# An antibody Fv against a halobacterial output domain

The site on the Halobacterial output domain-containing protein, from Halobacteria, posed a mixed chemical problem. Acidic side chains lay among hydrophobic patches and exposed loop backbone, so a binder had to cover nonpolar surface without leaving buried polar groups unpaired.

Target sequence: MAPSTPRDSDTSPDLLVDIVETLETHGLPSDSYQLHDAVDVEALERLLVSSAGDVEVRFTVEGIQLVVTQDGVDVLLDEPAGSPDH

Starting Fv: VH: QVQLVQSGAEVKKPGASVKVSCKASGYNSTRAIINWVRQATGQGLEWMGWIILYDGSTGYAQKFQGRVTMTRNTSISTAYMELSSLRSEDTAVYYCARIRIYFPRGGMTYWGQGTTVTVSS VL: QSVLTQPPSVSAAPGQKVTISCSGSSSIIGGNSISWYQQLPGTAPKLLIYDNNKRASGIPDRFSGSKSGTSATLGITGLQTGDEADYYCGTATRSDQIVWVFGGGTKLTVL

Backbone model:
């Protein structure tokens, strides 16, 4: 067993969970998409942990644009009020 | 942009409790790990513990075990530190500080402005 | 007694170089990433150096860090009167839980 250096299993947030919960907060349930179709989460996590400089990665899941940095996950609102319903 | 904003100064009597708040903003701030660090006048930094906002789990410095309680309210991205059975030596500035969630080797990158707690009779 | 030991004070003239040491056990210093913090009078600490030798965003390159064996070192060149502050080393250690520890602090006086 070789645990990750920066994380114990239950005491740190992980990127996959944070992405899924962010999408749920914005109305996209976890059973309605396949995250691996949009991003390789394990590779993204390795990039964030290993980079000495600031990193920002943007990708879209079912019309929701996410931004991920070493500071966390957020949603980019693609338009202010007046966006048409889809 | 990560920011940490703390509640205002408190004056307390010995034996009372104090609860200091720290509001985090920027990116998924509801999932932040918040550390609490205090500093008595003319003294060094003293780590008190951490709380993980998304699940409420905590780790306390041994010195404060039994007197400190850290909680959170995820809907407003706010962490709380409550210190009970206050003594005059608890007079200090209390800081919250945050590591970068996905870069723990980055140290305590973001600091609140500090909350002065004065314990006097 | 702090697990991380720093000199209580150092001083140097404007324009000179100063170093501030942070000593500890080989497991604490050698096994963990060391960070350095500046605290100007009346203000919150500010991260200067993380991961032993990386400068935080916005920190000028006259601040540097290094680590060797049981010691970490903060270097400051081209000293300015505005560098007068308290300086702390710190690290997260791993046992059953992650625990943070800071050095006792070093007061830098620019004479």
């Amino acid at each position: 067993m070789a645990p990750s250096t920066p994380r114990d299993s239950d005491t740190s947030p992980d990127l996959l969970v944070d992405i899924v919960e962010t999408l749920e907060t914005h109305g996209l349930p976890s059973d309605s998409y396949q995250l691996h179709d949009a991003v390789d989460v394990e590779a993204l996590e390795r990039l964030l942990v290993s980079s000495a400089g600031d990193v920002e990665v943007r990708f879209t899941v079912e019309g929701i644009q996410l931004v991920v940095t070493q500071d966390g996950v957020d949603v980019l609102l693609d338009e202010p009020a007046g966006s048409p319903d889809h | 942009q990560v920011q940490l904003v703390q509640s205002g100064a408190e004056v307390k009597k010995p034996g009372a409790s104090v609860k200091v708040s720290c509001k985090a903003s920027g990116y998924n701030s509801t999932r932040a790990i918040i550390n609490w660090v205090r500093q008595a006048t003319g003294q060094g930094l003293e780590w008190m513990g951490w709380i993980i906002l998304y699940d409420g789990s905590t780790g306390y410095a041994q010195k404060f075990q039994g007197r400190v309680t850290m909680t959170r309210n995820t809907s407003i991205s706010t962490a709380y530190m409550e210190l009970s059975s206050l003594r005059s030596e608890d007079t200090a500035v209390y800081y919250c500080a945050r590591i970068r969630i996905y870069f723990p080797r980055g140290g305590m990158t973001y600091w609140g402005q500090g909350t002065t707690v004065t314990v006097s009779s | 007694q702090s697990v991380l030991t720093q000199p209580p004070s150092v001083s140097a003239a404007p324009g000179q170089k100063v170093t501030i040491s942070c000593s500890g056990s080989s497991s604490i210093i050698g096994g963990n990433s060391i960070s350095w913090y500046q605290q100007l009078p009346g203000t919150a600490p500010k991260l200067l150096i993380y991961d032993n030798n990386k400068r935080a965003s916005g920190i000028p390159d006259r601040f540097s860090g290094s680590k060797s064996g049981t010691s970490a070192t903060l270097g400051i060149t081209g000293l300015q009167t505005g560098d007068e502050a308290d300086y702390y080393c710190g690290t997260a250690t791993r046992s059953d839980q992650i625990v943070w520890v800071f050095g006792g602090g070093t007061k830098l006086t620019v004479l």

All structures and binding effects were computed, and none was measured. Each chain is numbered sequentially. Binder residues carry VH or VL, and residues without a prefix belong to the target. Each variant was built on the baseline, the best design at that point.

## The Ala52 loop and the Asp74 strand

Predicted affinity after replacing VH phenylalanine 103 with arginine and VL tyrosine 50 with glutamate improved. In CDR-H3, VH Phe103 had rested against Val49 and Gln70, whereas the arginine hydrogen-bonded to the backbone of Ala52 and Gly53. The VL framework position lost its bond to Ala52, and the pose shifted, bringing VH Pro104 against Val49. Arginine plausibly suited the loop's exposed carbonyls, although neither replacement was tested alone. Both entered the baseline.

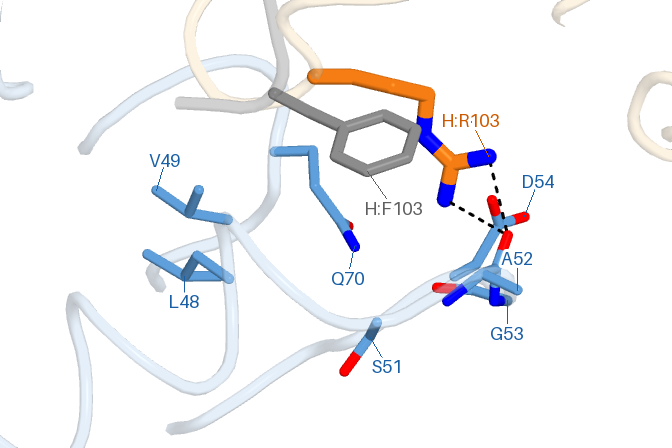
VH phenylalanine 103 to arginine near Val49, Ala52 and Gly53, with the old side chain gray, the new one orange and target residues blue. Throughout, dashed lines are the polar contacts of just the one model drawn; only those that persist from model to model count as bonds in the text.

Changing VH tyrosine 27 to phenylalanine and VH arginine 103 to glutamine was predicted to leave recognition about the same. In CDR-H1, phenylalanine kept the tyrosine's contacts with Thr69, Asp71 and Asp74 and added Val67. Glutamine exchanged the loop hydrogen bonds for bonding to the Leu48 backbone and packing against Gln70, perhaps an even trade. Neither was kept.

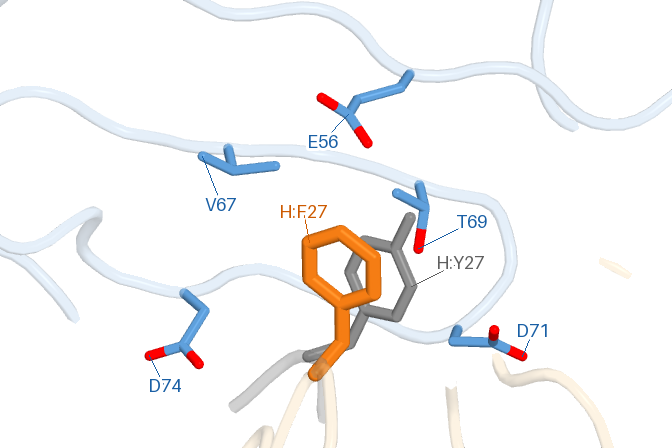
VH tyrosine 27 to phenylalanine beside Val67, Thr69 and Asp74, with the old binder laid onto the new pose.

The variant with VH tyrosine 27 to histidine and VH isoleucine 33 to leucine was set against the baseline, and its predicted binding was superior. Histidine covered less surface but formed a hydrogen bond to Asp74, suggesting that a polar match mattered more than breadth of packing. VH Leu33, also in CDR-H1, touched Pro6 as isoleucine had. Both were carried forward.

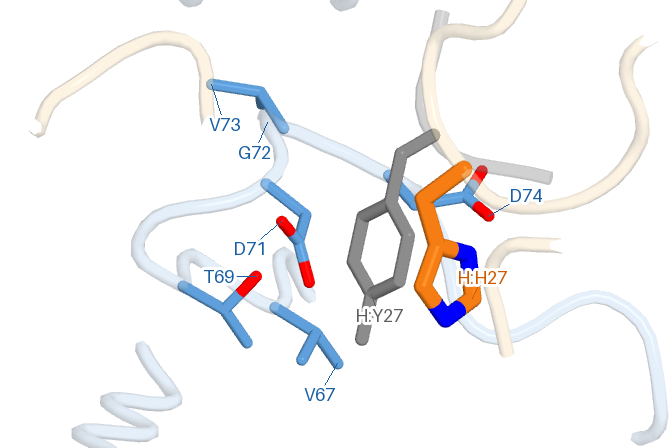
VH tyrosine 27 to histidine beside Thr69, Asp71 and Asp74.

With VH histidine 27 to tyrosine and VH asparagine 28 to serine, the predicted binding advantage went to the baseline. Tyrosine spread over Val67, Thr69 and Asp71 but gave up the hydrogen bond to Asp74. VH Asn28 had lain against Gly72 and bonded to the Val73 backbone, while serine, probably too short, only grazed Val73 in a shifted pose.

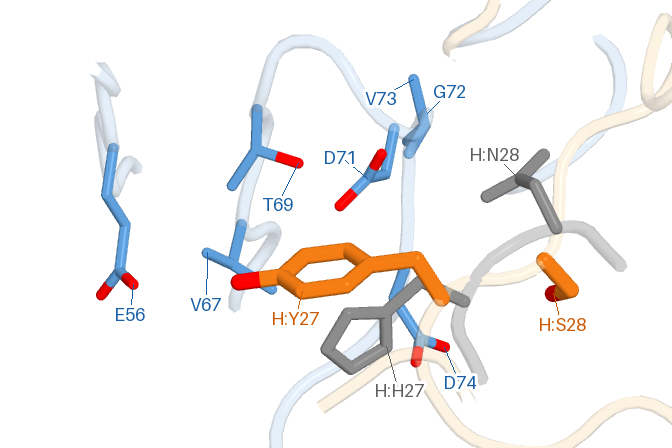
VH histidine 27 to tyrosine and VH asparagine 28 to serine near Gly72, Val73 and Asp74.

## CDR-H1 and CDR-L3

Computed affinity after changing VH asparagine 28 to leucine and VL arginine 94 to tyrosine was reduced. Leucine, lacking an amide side chain to bond with Val73, held no lasting contact. In CDR-L3, the neutral tyrosine forfeited a salt bridge to Asp8 and merely brushed Arg7. The pose shifted, and either polar loss could have been responsible.

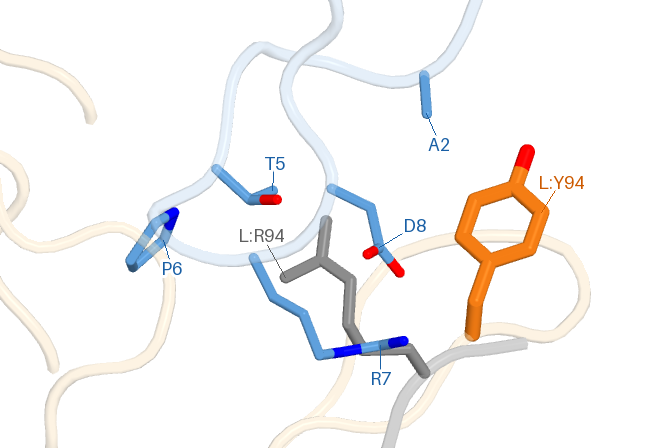
VL arginine 94 to tyrosine near Arg7 and Asp8.

With VH histidine 27 changed to tyrosine and VL glutamine 97 to glycine, recognition was expected to deteriorate sharply. The Fv adopted a different pose, with VH Tyr27 against Arg7 and Val17 instead of Asp74. VL Gln97 had only skimmed Ala2, so little direct contact was lost when glycine made none.

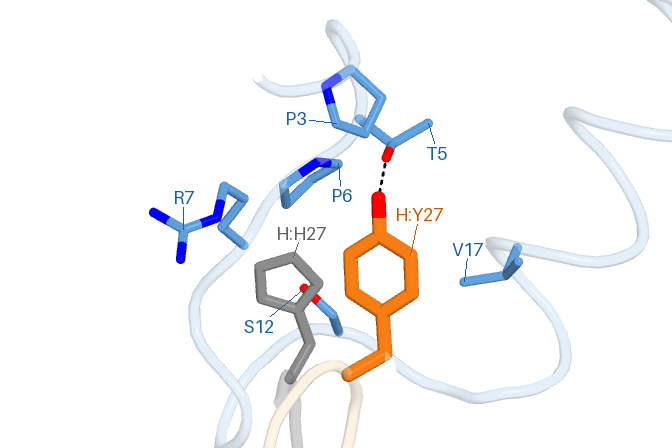
VH histidine 27 to tyrosine near Arg7 and Val17, with the old binder laid onto the new pose.

When VH histidine 27 to tyrosine alone was compared with the baseline, its modelled binding was far inferior. The larger ring lay along Thr69, Asp71, Gly72 and Asp74 without hydrogen-bonding to Asp74. The pose shifted, and VL Arg94 lost its salt bridge to Asp8. This isolated histidine's value in this baseline, probably as a partner for the carboxylate.

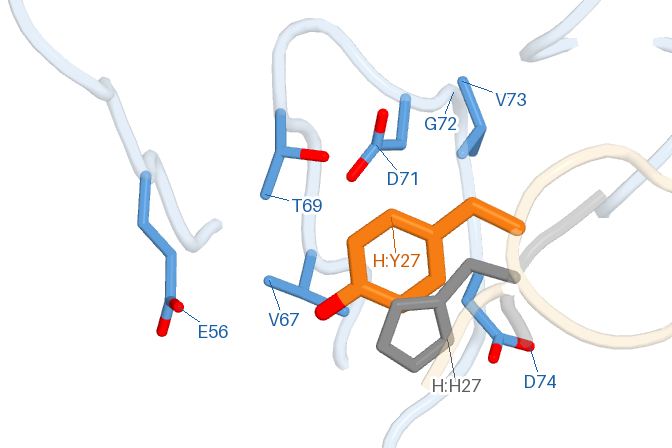
VH histidine 27 to tyrosine beside Thr69, Asp71, Gly72 and Asp74.

## The helical face and the N-terminal loop

For VH asparagine 28 to serine plus VH tyrosine 102 to leucine, the binding prediction gave a large advantage to the baseline. In CDR-H3, VH Tyr102 had nestled against Leu15, Leu48, Gln70 and Gly72, bonding to Asp18 and pairing its backbone with that of Gln70. Leucine offered neither ring nor hydroxyl. The variant could not be placed reliably, so its contacts were unknown.

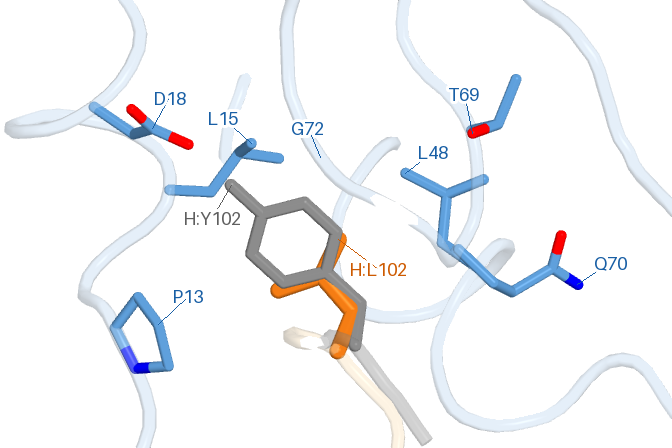
VH tyrosine 102 to leucine among Leu15, Asp18, Leu48 and Gln70.

Predicted affinity after returning VH leucine 33 to isoleucine was reduced. The contact with Pro6 disappeared and VH His27 no longer packed against Asp74, although VH Tyr102 gained Pro13. Leucine thus contributed in its own right. Isoleucine had reached Pro6 in an earlier baseline, so the effect of its different branching probably depended on the surroundings.

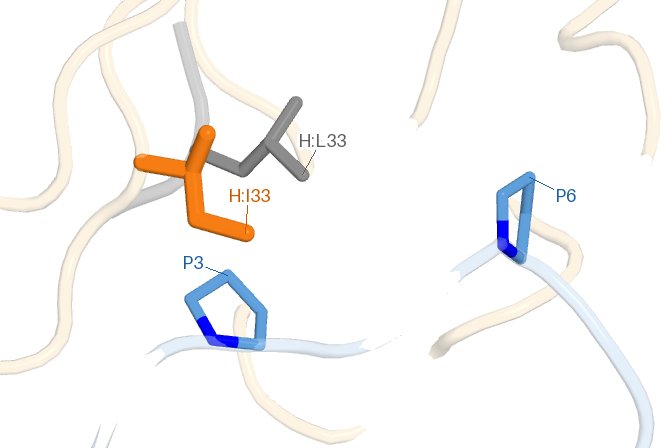
VH leucine 33 to isoleucine near Pro3 and Pro6.

Changing VH histidine 27 to lysine and VH tyrosine 102 to asparagine was predicted to make recognition deteriorate severely. No trustworthy pose emerged to show whether lysine could take over at Asp74. Asparagine was probably too small to span Leu15, Leu48 and Asp18, but the effects could not be separated.

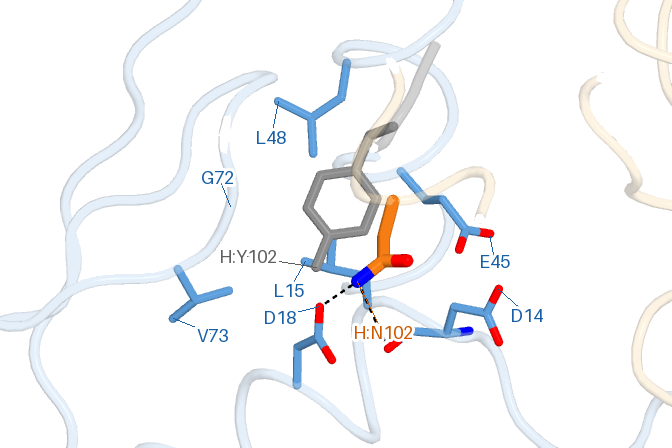
VH tyrosine 102 to asparagine near Leu15, Asp18 and Leu48.

## CDR-H3 around Gln70 and Asp71

The VH isoleucine 101 to proline variant was set against the baseline, and its computed binding was superior. Proline, which has no backbone NH, gave up the main-chain hydrogen bond to Gln70 and rested against Asp71. As the pose shifted, VH His27 lost its hydrogen bond to Asp74 but gained packing along Asp71, Gly72 and Val73. Proline may have stiffened CDR-H3 in a favorable shape, and it joined the baseline.

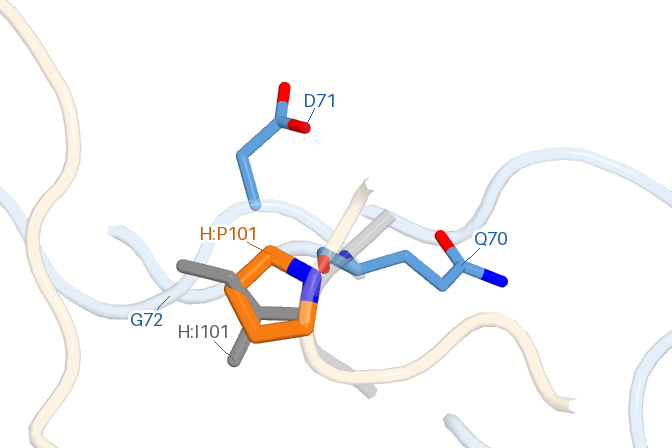
VH isoleucine 101 to proline beside Gln70, Asp71 and Gly72.

With VH proline 104 to threonine and VH tyrosine 110 to asparagine, the predicted binding advantage lay heavily with the baseline. These CDR-H3 residues had covered Val49 and Asp71 respectively, with the tyrosine also hydrogen-bonding to Asp71. A looser loop and shorter reach were possible causes, but the complex was too uncertain to inspect.

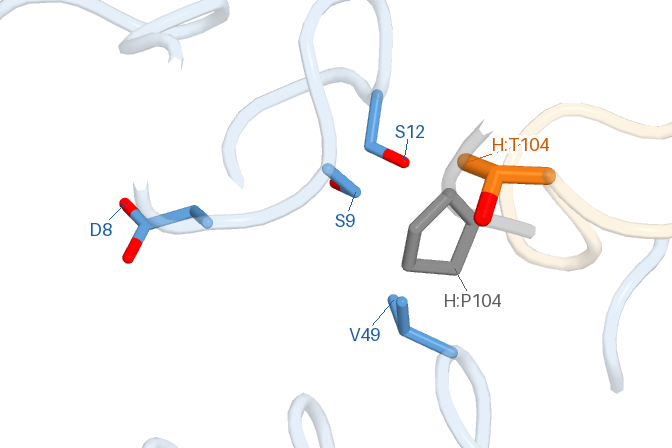
VH proline 104 to threonine near Asp8, Ser9, Ser12 and Val49.

Modelled affinity after changing VH tyrosine 102 to leucine and VH arginine 103 to proline was greatly reduced. In this baseline the tyrosine also reached Glu45, Val49 and the Leu15 backbone, while the arginine bonded to Ala52 and formed a salt bridge with Asp54. No dependable pose was found, perhaps because neither new side chain could supply those polar interactions.

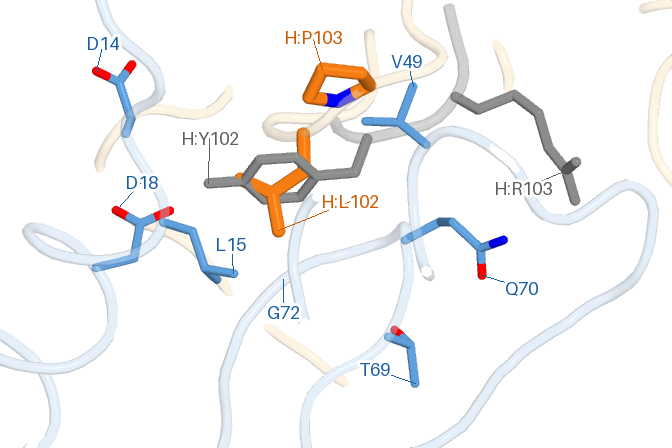
VH tyrosine 102 to leucine and VH arginine 103 to proline near Leu15, Asp18, Val49 and Gln70.

With VH histidine 27 changed to arginine and VH tyrosine 110 to lysine, recognition was expected to deteriorate greatly. Arginine retained only Gly72 and Asp74, and lysine let go of Asp71. In the shifted pose, VH Asn28 lost its backbone pairing with Val73, although VH Arg98 gained a salt bridge to Asp71. Extra positive charge apparently could not replace well-fitted rings, even on an acidic surface.

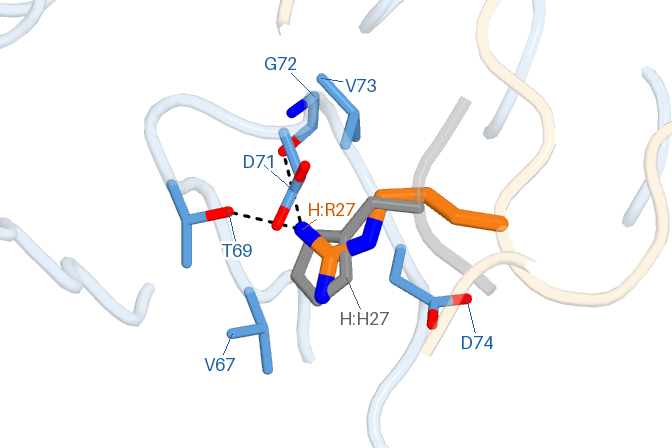
VH histidine 27 to arginine beside Asp71, Gly72 and Asp74.

## From the Asp74 strand to the Asp18 helix

When VH histidine 27 to tyrosine plus VH tyrosine 102 to serine was compared with the baseline, predicted binding was far inferior. The Fv sat differently, with VH Tyr27 on Val17. Serine touched Asp14 and Leu15 and still bonded to Asp18, but no longer reached Leu48, Val49 or Gln70. The Asp18 bond alone seemed insufficient to hold the original pose.

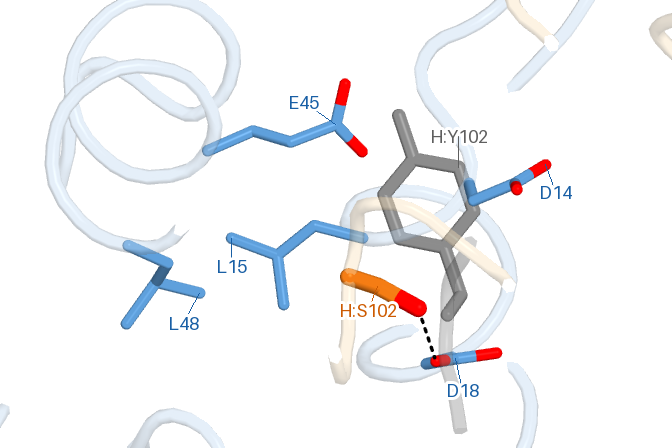
VH tyrosine 102 to serine near Asp14, Leu15 and Asp18, with the old binder laid onto the new pose.

For VH histidine 27 to tyrosine plus VH isoleucine 99 to threonine against the baseline, the binding prediction was roughly a tie. Tyrosine kept the histidine's packing and added Val67, while threonine in CDR-H3 lost touch with Thr5. Histidine no longer hydrogen-bonded to Asp74 in this baseline, which may explain why tyrosine was now tolerated, though compensation by threonine was not excluded. The baseline stood.

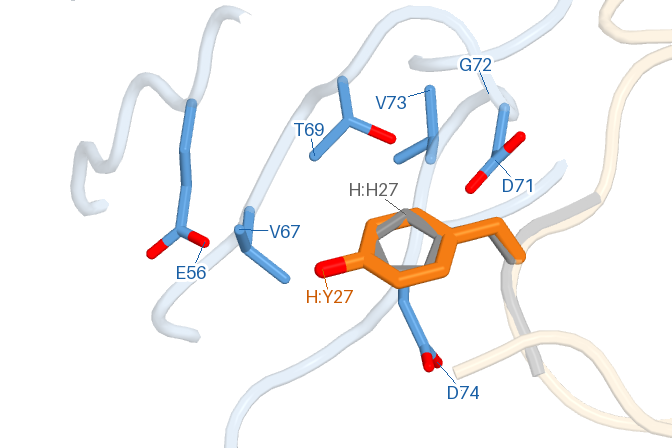
VH histidine 27 to tyrosine along Val67, Thr69, Val73 and Asp74.

Predicted affinity after changing VH threonine 30 to arginine was essentially unchanged. This CDR-H1 position kept its backbone hydrogen bond to Asp18 but lost the side-chain one. New packing against Val17 may have offset both that loss and the like charge of nearby Arg7. The replacement was not kept.

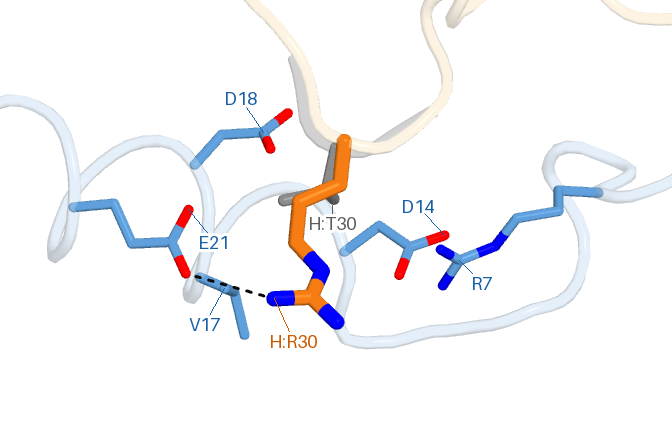
VH threonine 30 to arginine near Arg7, Val17 and Asp18.

Changing VH tyrosine 102 to lysine and VH glycine 106 to serine was predicted to impair recognition severely. Lysine could in principle pair with Asp18 but lacked the ring's broad face. VH Gly106 had bonded through its backbone to Ser4, and a side chain might have disturbed that part of CDR-H3. Without a credible pose, both explanations remained tentative.

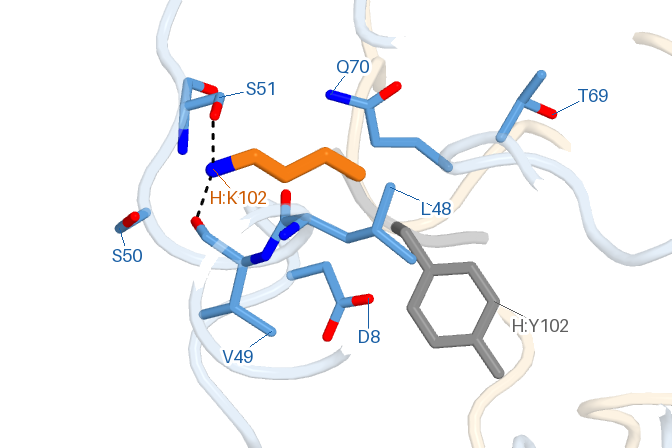
VH tyrosine 102 to lysine near Leu48, Val49 and Gln70.

## The whole interface

The best design was the variant that introduced VH Pro101, which also carried VH His27, VH Leu33, VH Arg103 and VL Glu50. Its predicted binding was far better than that of the start, and its interface was modelled with moderate confidence.

Final Fv: VH: QVQLVQSGAEVKKPGASVKVSCKASGHNSTRALINWVRQATGQGLEWMGWIILYDGSTGYAQKFQGRVTMTRNTSISTAYMELSSLRSEDTAVYYCARIRPYRPRGGMTYWGQGTTVTVSS VL: QSVLTQPPSVSAAPGQKVTISCSGSSSIIGGNSISWYQQLPGTAPKLLIEDNNKRASGIPDRFSGSKSGTSATLGITGLQTGDEADYYCGTATRSDQIVWVFGGGTKLTVL

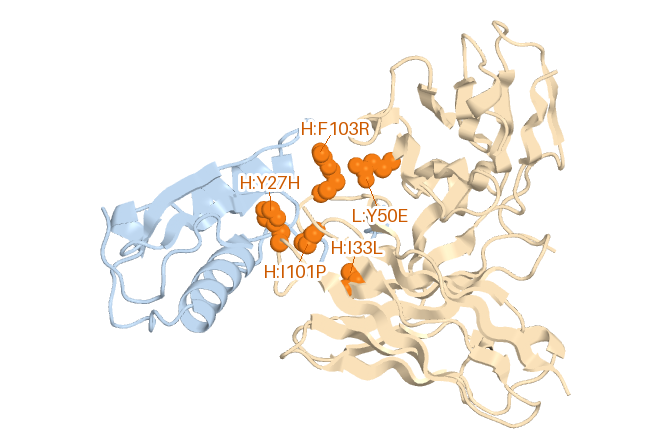
The whole final complex, with the target pale blue, the binder pale orange and side chains that differ from the start as orange spheres.

The predictions favored an interface centered on VH Tyr102, with an aromatic ring against Leu15, Leu48 and Val49 and a hydroxyl for Asp18. Every variant lacking it fared far worse, though each carried a second replacement. Around it they favored proline at VH 101 and a hydrogen-bond donor such as arginine at VH 103. VH Arg100 paired with Asp54 and Asp71, and VH Tyr110 both covered and bonded to Asp71.

In CDR-H1, the predictions favored leucine at VH 33, asparagine at VH 28 beside Val73, and histidine at VH 27, where tyrosine matched it only alongside VH Pro101 and VH Thr99. They disfavored combinations that removed the rings at VH 102 or VH 110, stripped polar partners from the target's backbone and carboxylates, or added positive charge at the expense of close packing.